Q: An aspartate in a loop of the target, a MaoC-like domain-containing protein from Pseudonocardiaceae, hydrogen-bonds to both backbone and side-chain groups of a nanobody's CDR3.

The target is: MTSAPRVGSTTSATRTISDDDIAACARLTGDFGAHHIAGMAGKKVAQGLLTLSGTPLLADDGVHVTGLDLRFLAPVFVGDEITTSVTVDAADGQDLAFTVVVTGATEVLRGTGTARLLDLG

The starting nanobody is: DVQLVESGGGLVQPGGSLRLSCAASGFTFSSKTMGWFRQAPGKEREFIGAIDGSGGILYYAVSEKGRFTISRDNSKNTLYLQMNSLRPEDTAVYYCAAARSPRLVILERSYLYWGQGTLVTVSS

Folding the sequences together gives this model.
Amino acid sequence: MTSAPRVGSTTSATRTISDDDIAACARLTGDFGAHHIAGMAGKKVAQGLLTLSGTPLLADDGVHVTGLDLRFLAPVFVGDEITTSVTVDAADGQDLAFTVVVTGATEVLRGTGTARLLDLG
Amino acid sequence: DVQLVESGGGLVQPGGSLRLSCAASGFTFSSKTMGWFRQAPGKEREFIGAIDGSGGILYYAVSEKGRFTISRDNSKNTLYLQMNSLRPEDTAVYYCAAARSPRLVILERSYLYWGQGTLVTVSS
Repeated sequence: MTSAPRVGSTTSATRTISDDDIAACARLTGDFGAHHIAGMAGKKVAQGLLTLSGTPLLADDGVHVTGLDLRFLAPVFVGDEITTSVTVDAADGQDLAFTVVVTGATEVLRGTGTARLLDLG
Repeated sequence: DVQLVESGGGLVQPGGSLRLSCAASGFTFSSKTMGWFRQAPGKEREFIGAIDGSGGILYYAVSEKGRFTISRDNSKNTLYLQMNSLRPEDTAVYYCAAARSPRLVILERSYLYWGQGTLVTVSS
């Protein structure tokens, strides 16, 4: 039986947003907005979903997100370094509640969500 | 056949350092996220941190206190854990593992291949 993460635990990962990331996100989501592709004053803005992408807990096997409530607080530009932090707020059986915070120079995204751990067979 | 073999464990005094290695074979090492876990006596196995194929790193809170550093050498198919300022509570069996996904992942269920572990004992 695979153990769940401890309630109150926080994990974090840091990455730099690239042109290739923005292009890949556009192809997957269809979000080709001019501010993403051509940029604003020469700087491309990351799609909101790109700033959420690759969040560790949410990318784990069998973690099925059942709800998200997100606020996008500041833009992220190409070349920006961002840190994604995930805190497990509660675990009840196979159900998880969590908080996500993405921080660059300032806090750029904050949200809460729920997920269910699926039986992988 | 996939194999992960940890080495470098042993007895060390508090405040000491150890470097653990994990030699990998049987898969394309550079494409896989690799993780370190540990299991102290009587406790559940806990995540320490992970490193993806491009060198991106994710640390659990205990590792973020600046004592542990994860690295990899893709040319040698080897994963490393540098442990400094060791304490008695760091006594555990340390495991390396390879994830199914190239993404940074934290849950044991996301790791497909596991080593047999190497014992680290921190005692005066």

How do they fit together?

A: The structures and outcomes here are all predictions, with no affinity measurements behind them. With each chain numbered sequentially rather than by antibody convention, that aspartate is target D60. Beside it is the acidic D61, and around them lie the target's nonpolar P5, L57, L117 and L120. The nanobody meets this patch through CDR3 residues R100, V105, I106, L107, R109 and S110.

Q: What does L107Y do in the binder's CDR3?

A: L107 rests against target P5, L57 and D60, and its backbone hydrogen-bonds to D60. The mutant is inferior to the start by the score. It has no reliable docked position, so it is only an inference that tyrosine is too bulky here.

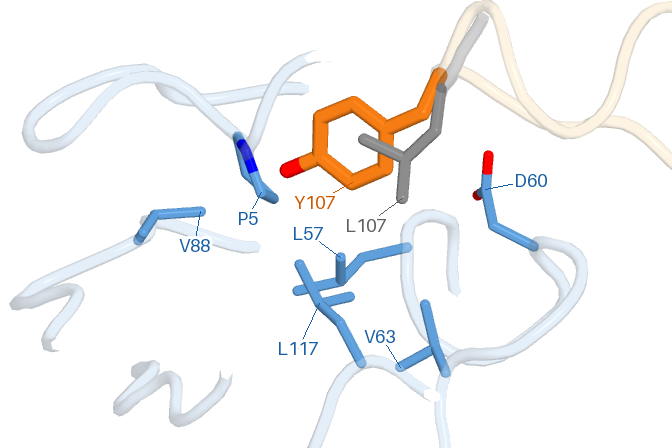
L107Y near target P5, L57 and D60, with the old side chain in gray, the new one in orange and target residues in blue. Throughout, dashed lines are the polar contacts of just the one model drawn; the description keeps to bonds found in a majority of the models.

Q: And R109L, in the same loop?

A: R109 hydrogen-bonds to the backbone of target D61 and L118 and lies against D61, L117 and L120. By the score, leucine is far inferior to the start. The binder's placement becomes uncertain, plausibly because a hydrocarbon side chain cannot supply those hydrogen bonds.

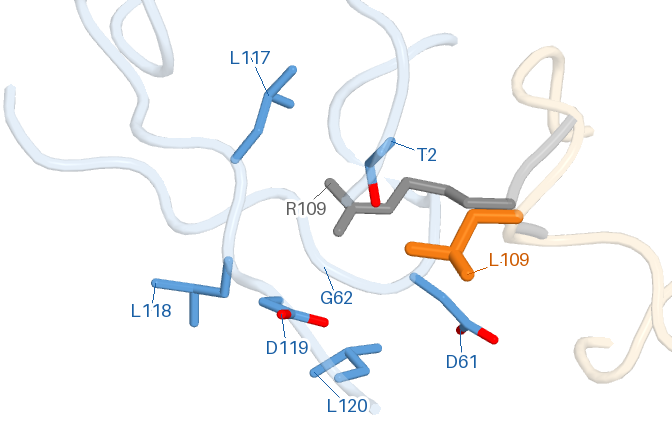
R109L beside target D61, L117, L118 and L120.

Q: How does I106T fare?

A: I106 contacts target T11 and L57, with a backbone hydrogen bond to D60. This mutant is inferior to the start by the score, and its pose is unresolved. Threonine keeps isoleucine's branching but is smaller and more polar, so it probably covers target L57 less well.

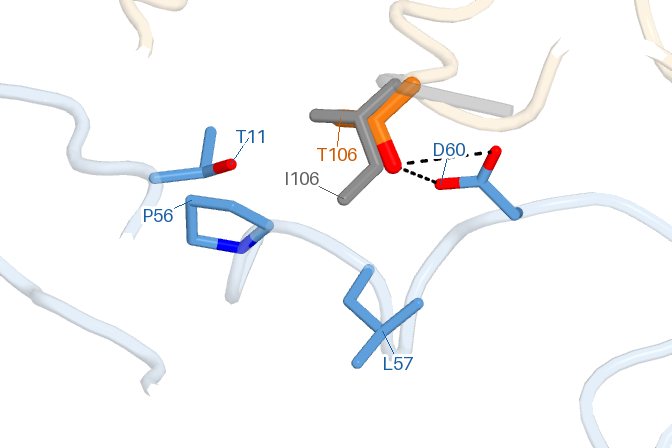
I106T with target T11, P56, L57 and D60.

Q: What about R100Y, earlier in CDR3?

A: R100 forms a salt bridge with target D61. The score rates the mutant far inferior to the start. No dependable complex emerges, but tyrosine has no positive charge to offer the aspartate, which is the likely cost.

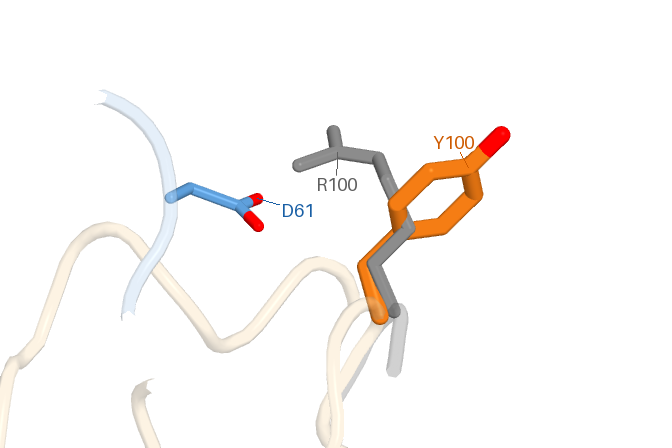
R100Y laid onto the earlier design's pose, next to target D61.

Q: What happens with L107K?

A: This replaces the leucine that sits against target P5, L57 and D60. The result is far inferior to the start by the score, with no trustworthy pose. Although D60 is close, lysine presumably pays for bringing a charge among mostly nonpolar neighbours.

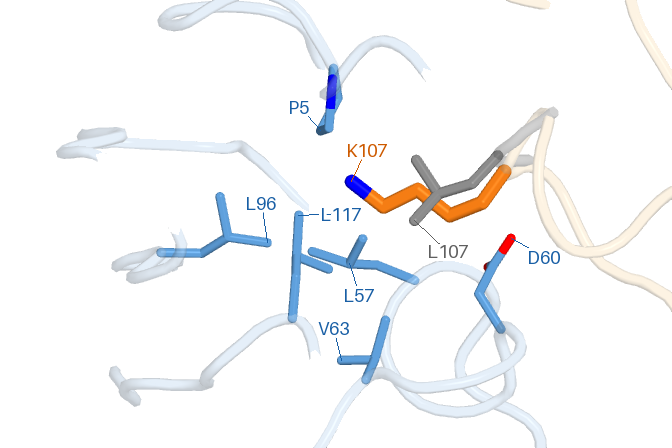
L107K laid onto the earlier design's pose, among target P5, L57, D60 and V63.

Q: And S110H?

A: S110 hydrogen-bonds to target D60 and to the backbone of D61. Histidine proves far inferior to the start by the score, and the docking is unsettled. An imidazole ring probably cannot fit where serine's small hydroxyl makes those bonds.

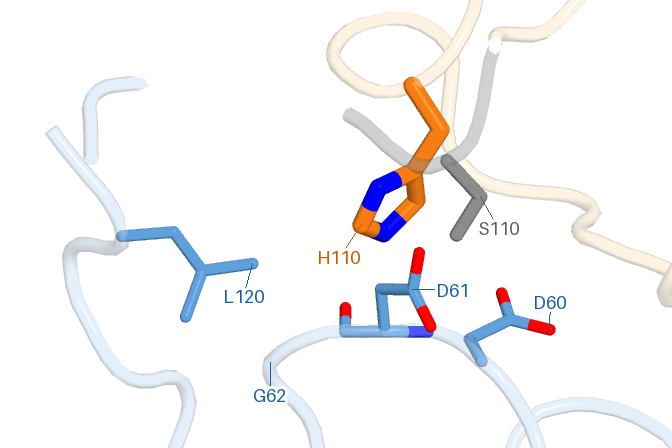
S110H beside target D60, D61 and G62.

Q: How does I106Q compare?

A: The substitution removes the isoleucine touching target T11 and L57. By the score it is far inferior to the start. There is no firm pose to inspect, but glutamine, like threonine, puts a polar group where a compact hydrocarbon seems preferred.

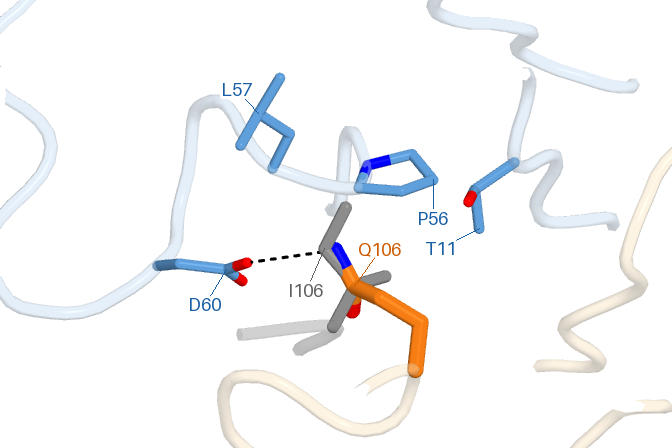
I106Q near target T11, P56, L57 and D60.

Q: What does V105G do?

A: V105 lies against target A59 and D60. The mutant is superior to the start by the score and becomes the current lead. Glycine only grazes D60, and binder R109 stops packing against target D61, but binder Y59 in CDR2 gains contact with target T11 and P56. Removing the side chain may let the loop settle differently and bring CDR2 closer.

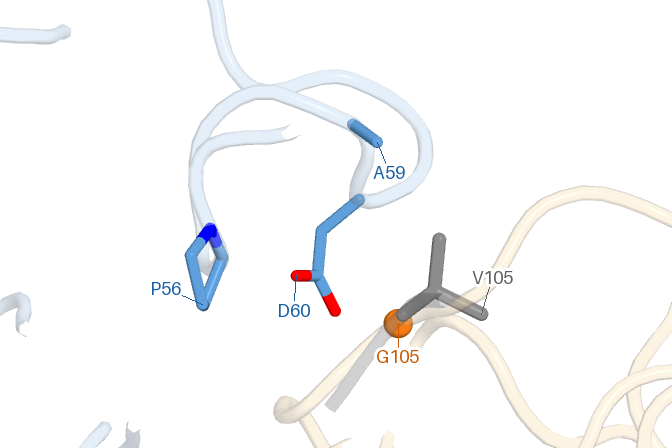
V105G with target P56, A59 and D60.

Q: With G105 in place, what about R109Q?

A: R109 still bonds to the backbone of target D61 and L118 and leans on L117 and L120. Glutamine is inferior to the current lead by the score. It keeps the D61 bond and the L120 contact but loses L117 and L118, suggesting that a shorter, neutral amide does only part of arginine's job.

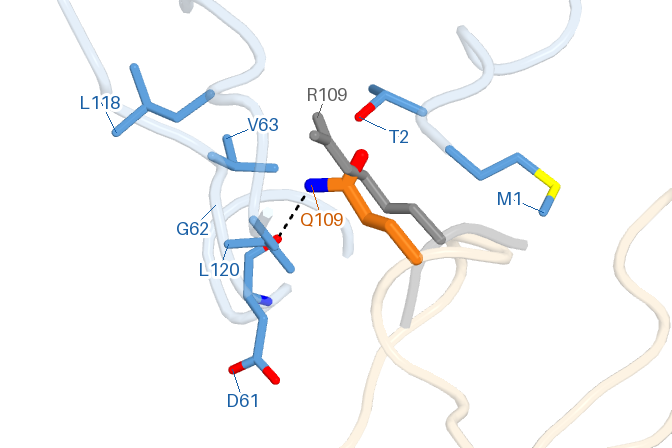
R109Q beside target D61, L118 and L120.

Q: And L107W?

A: In the current lead, L107 remains against target P5, L57 and D60. The score marks tryptophan as far inferior. The binder cannot be placed with confidence, consistent with a large ring crowding a space suited to leucine.

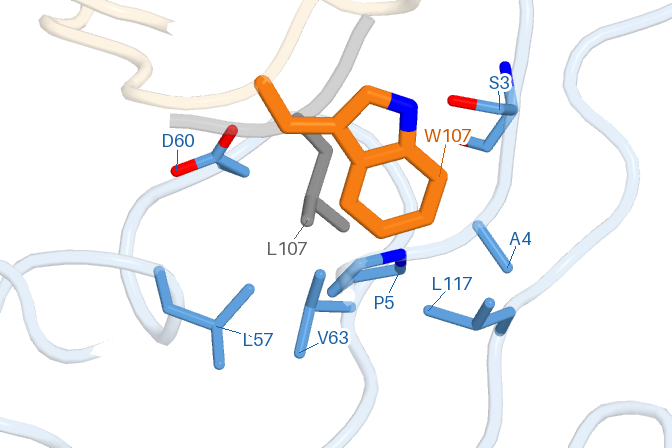
L107W among target P5, L57, D60 and L117.

Q: What does I106T do alongside G105?

A: I106 has the same target partners as before, T11 and L57, plus its backbone bond to D60. The mutant comes out inferior to the current lead by the score. Threonine keeps T11 and the backbone bond, touches target P56 and adds a hydrogen bond to D60. However, it loses L57, and binder Y59 loses target T11. The added polar bond apparently does not repay the lost packing.

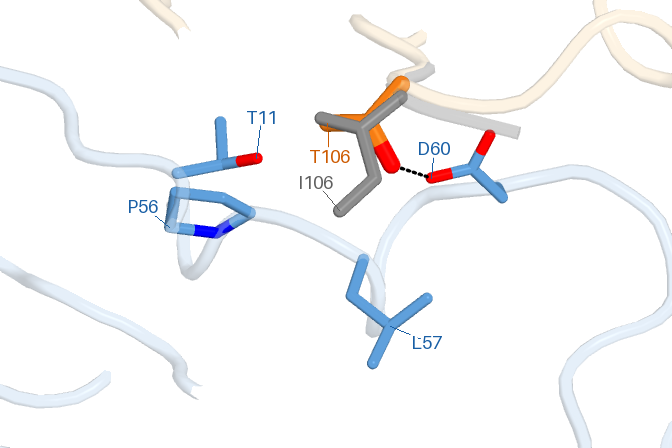
I106T beside target T11, P56, L57 and D60.

Q: How about R103G, also in CDR3?

A: R103 only brushes target A59. By the score this mutant is superior, so the current lead now carries V105G and R103G. Glycine makes no lasting contact with the target, so the contacts do not explain the gain, though extra backbone freedom might help the loop.

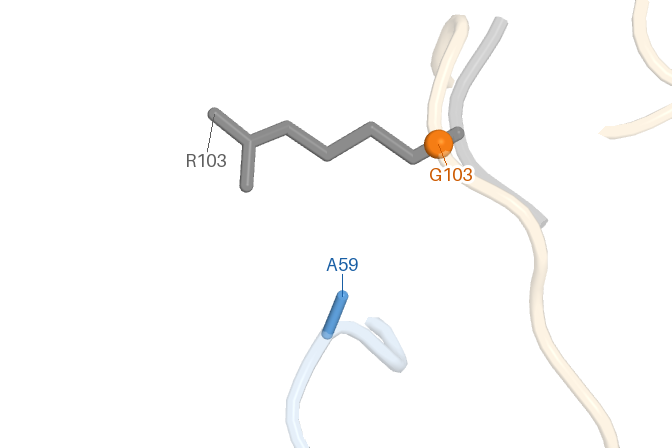
R103G near target A59.

Q: What does L107Y do in that background?

A: L107 again meets target P5, L57 and D60. Tyrosine is far inferior to the current lead by the score. It retains those contacts and the backbone bond, and also reaches target L96 and L117. Meanwhile, binder R100 loses its salt bridge to target D61, and binder R109 comes off target L117. The ring seems to make room for itself at its neighbours' expense.

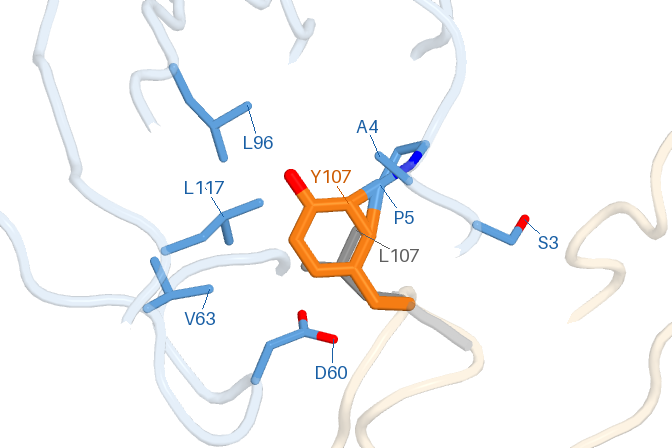
L107Y with target P5, D60, L96 and L117.

Q: And R109L, with both glycines present?

A: Here R109 touches target T2, L117 and L120 and bonds to the backbone of D61 and L118. The mutant ranks as inferior to the current lead by the score. Leucine merely skims D61 and L118, probably because it lacks both arginine's reach and its hydrogen-bond donors.

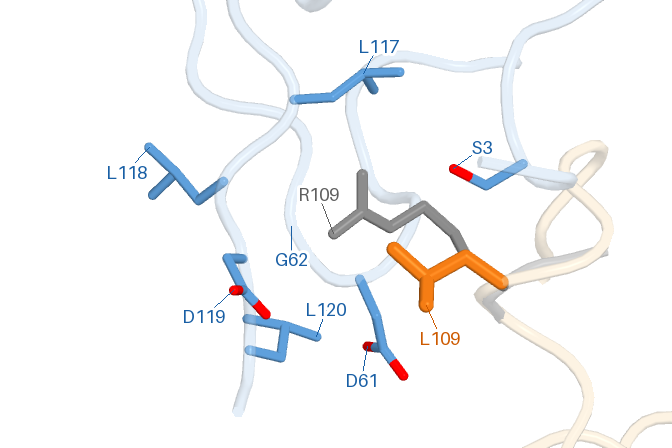
R109L near target D61, L117, L118 and L120.

Q: What happens with T33S, in CDR1?

A: Binder T33 has no consistent contact with the target. The mutant is superior by the score, and T33S joins both glycines in the current lead. Serine has no consistent contact either, so the interface offers no direct explanation.

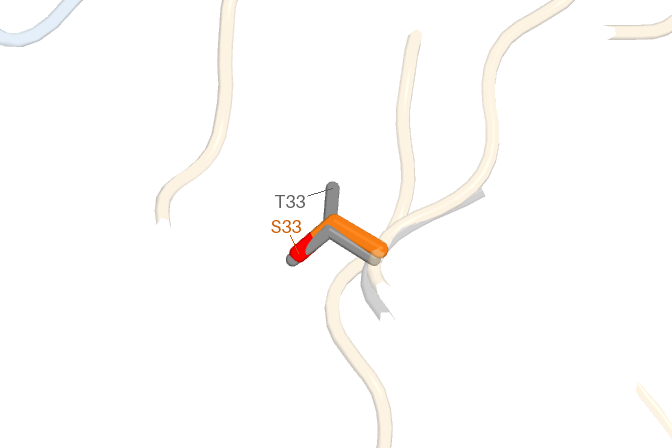
T33S, with no target residue close enough to be drawn.

Q: How does R109H fare?

A: R109 bonds to the backbone of target D61 and L118 while resting on L117 and L120. Histidine is inferior to the current lead by the score. It touches D61 and bonds to its backbone but lets go of the leucines. Packing is also lost between binder E46 and target R6, and between binder R100 and target D61. The ring is probably too short to span the site.

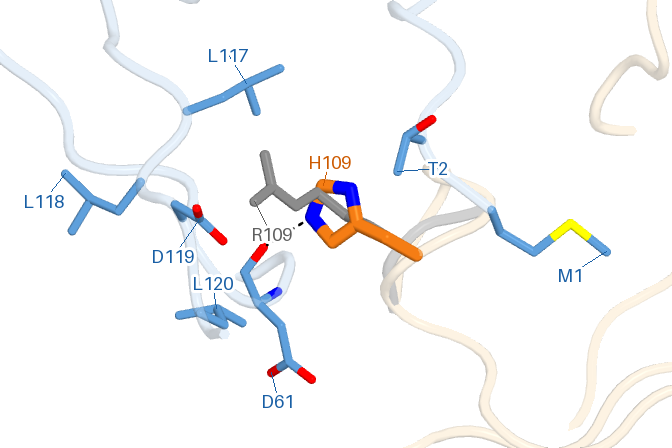
R109H beside target D61, L117, L118 and L120.

Q: And R109Y?

A: This replaces the same arginine, which links the backbone of target D61 and L118. By the score, the mutant is inferior to the current lead. Tyrosine lies against target M1, T2, D61 and L120 and hydrogen-bonds to the L120 backbone. These contacts apparently cannot stand in for arginine's link.

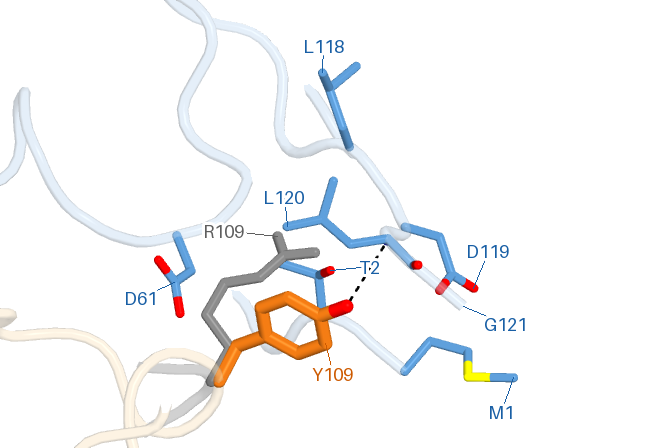
R109Y with target M1, T2, D61 and L120.

Q: Which design is best overall?

A: The one carrying T33S, R103G and V105G. It is far superior to the start by the score, and its interface is predicted with confidence.

Its sequence is: DVQLVESGGGLVQPGGSLRLSCAASGFTFSSKSMGWFRQAPGKEREFIGAIDGSGGILYYAVSEKGRFTISRDNSKNTLYLQMNSLRPEDTAVYYCAAARSPGLGILERSYLYWGQGTLVTVSS

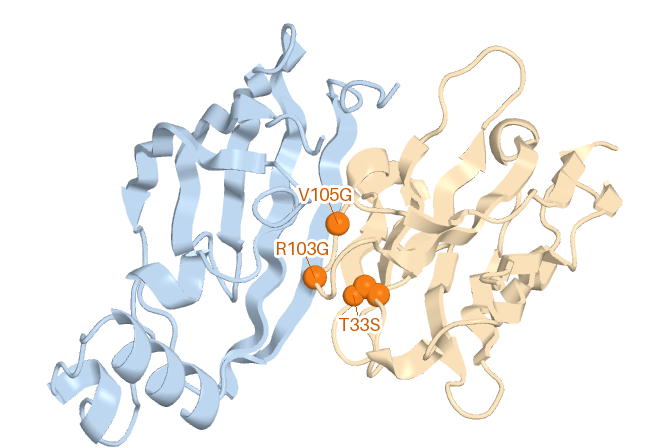
The whole final complex, with the target in pale blue, the binder in pale orange and the side chains that differ from the start as orange spheres.

Q: What does this target want from a binder?

A: The predictions favor a CDR3 built around target D60 and D61. Binder R100 supplies a positive charge for D61, S110 offers a small hydroxyl, and the backbone of I106 and L107 bonds to D60. Those two positions do best with aliphatic side chains, isoleucine against target T11 and L57 and leucine against P5 and L57. At binder 109, arginine is favored over every alternative tried, probably because it links the backbone of target D61 and L118 while lying along L117 and L120.

In the final model, binder S101 also bonds to target D61, and binder Y59 covers target T11, A13 and P56. The framework joins in: binder Y60 and V62 pair backbone to backbone with target S12 and T10, and binder E46 forms a salt bridge with target R6. No mutant tests these supporting positions.

The predictions also favor glycine at binder 103 and 105 and serine at 33, all with little or no target contact. They disfavor polar side chains at 106, aromatic rings or lysine at 107, tyrosine at 100 and histidine at 110, and they argue against new contacts that come at the cost of the existing bonds to target D61 or the packing on target L57.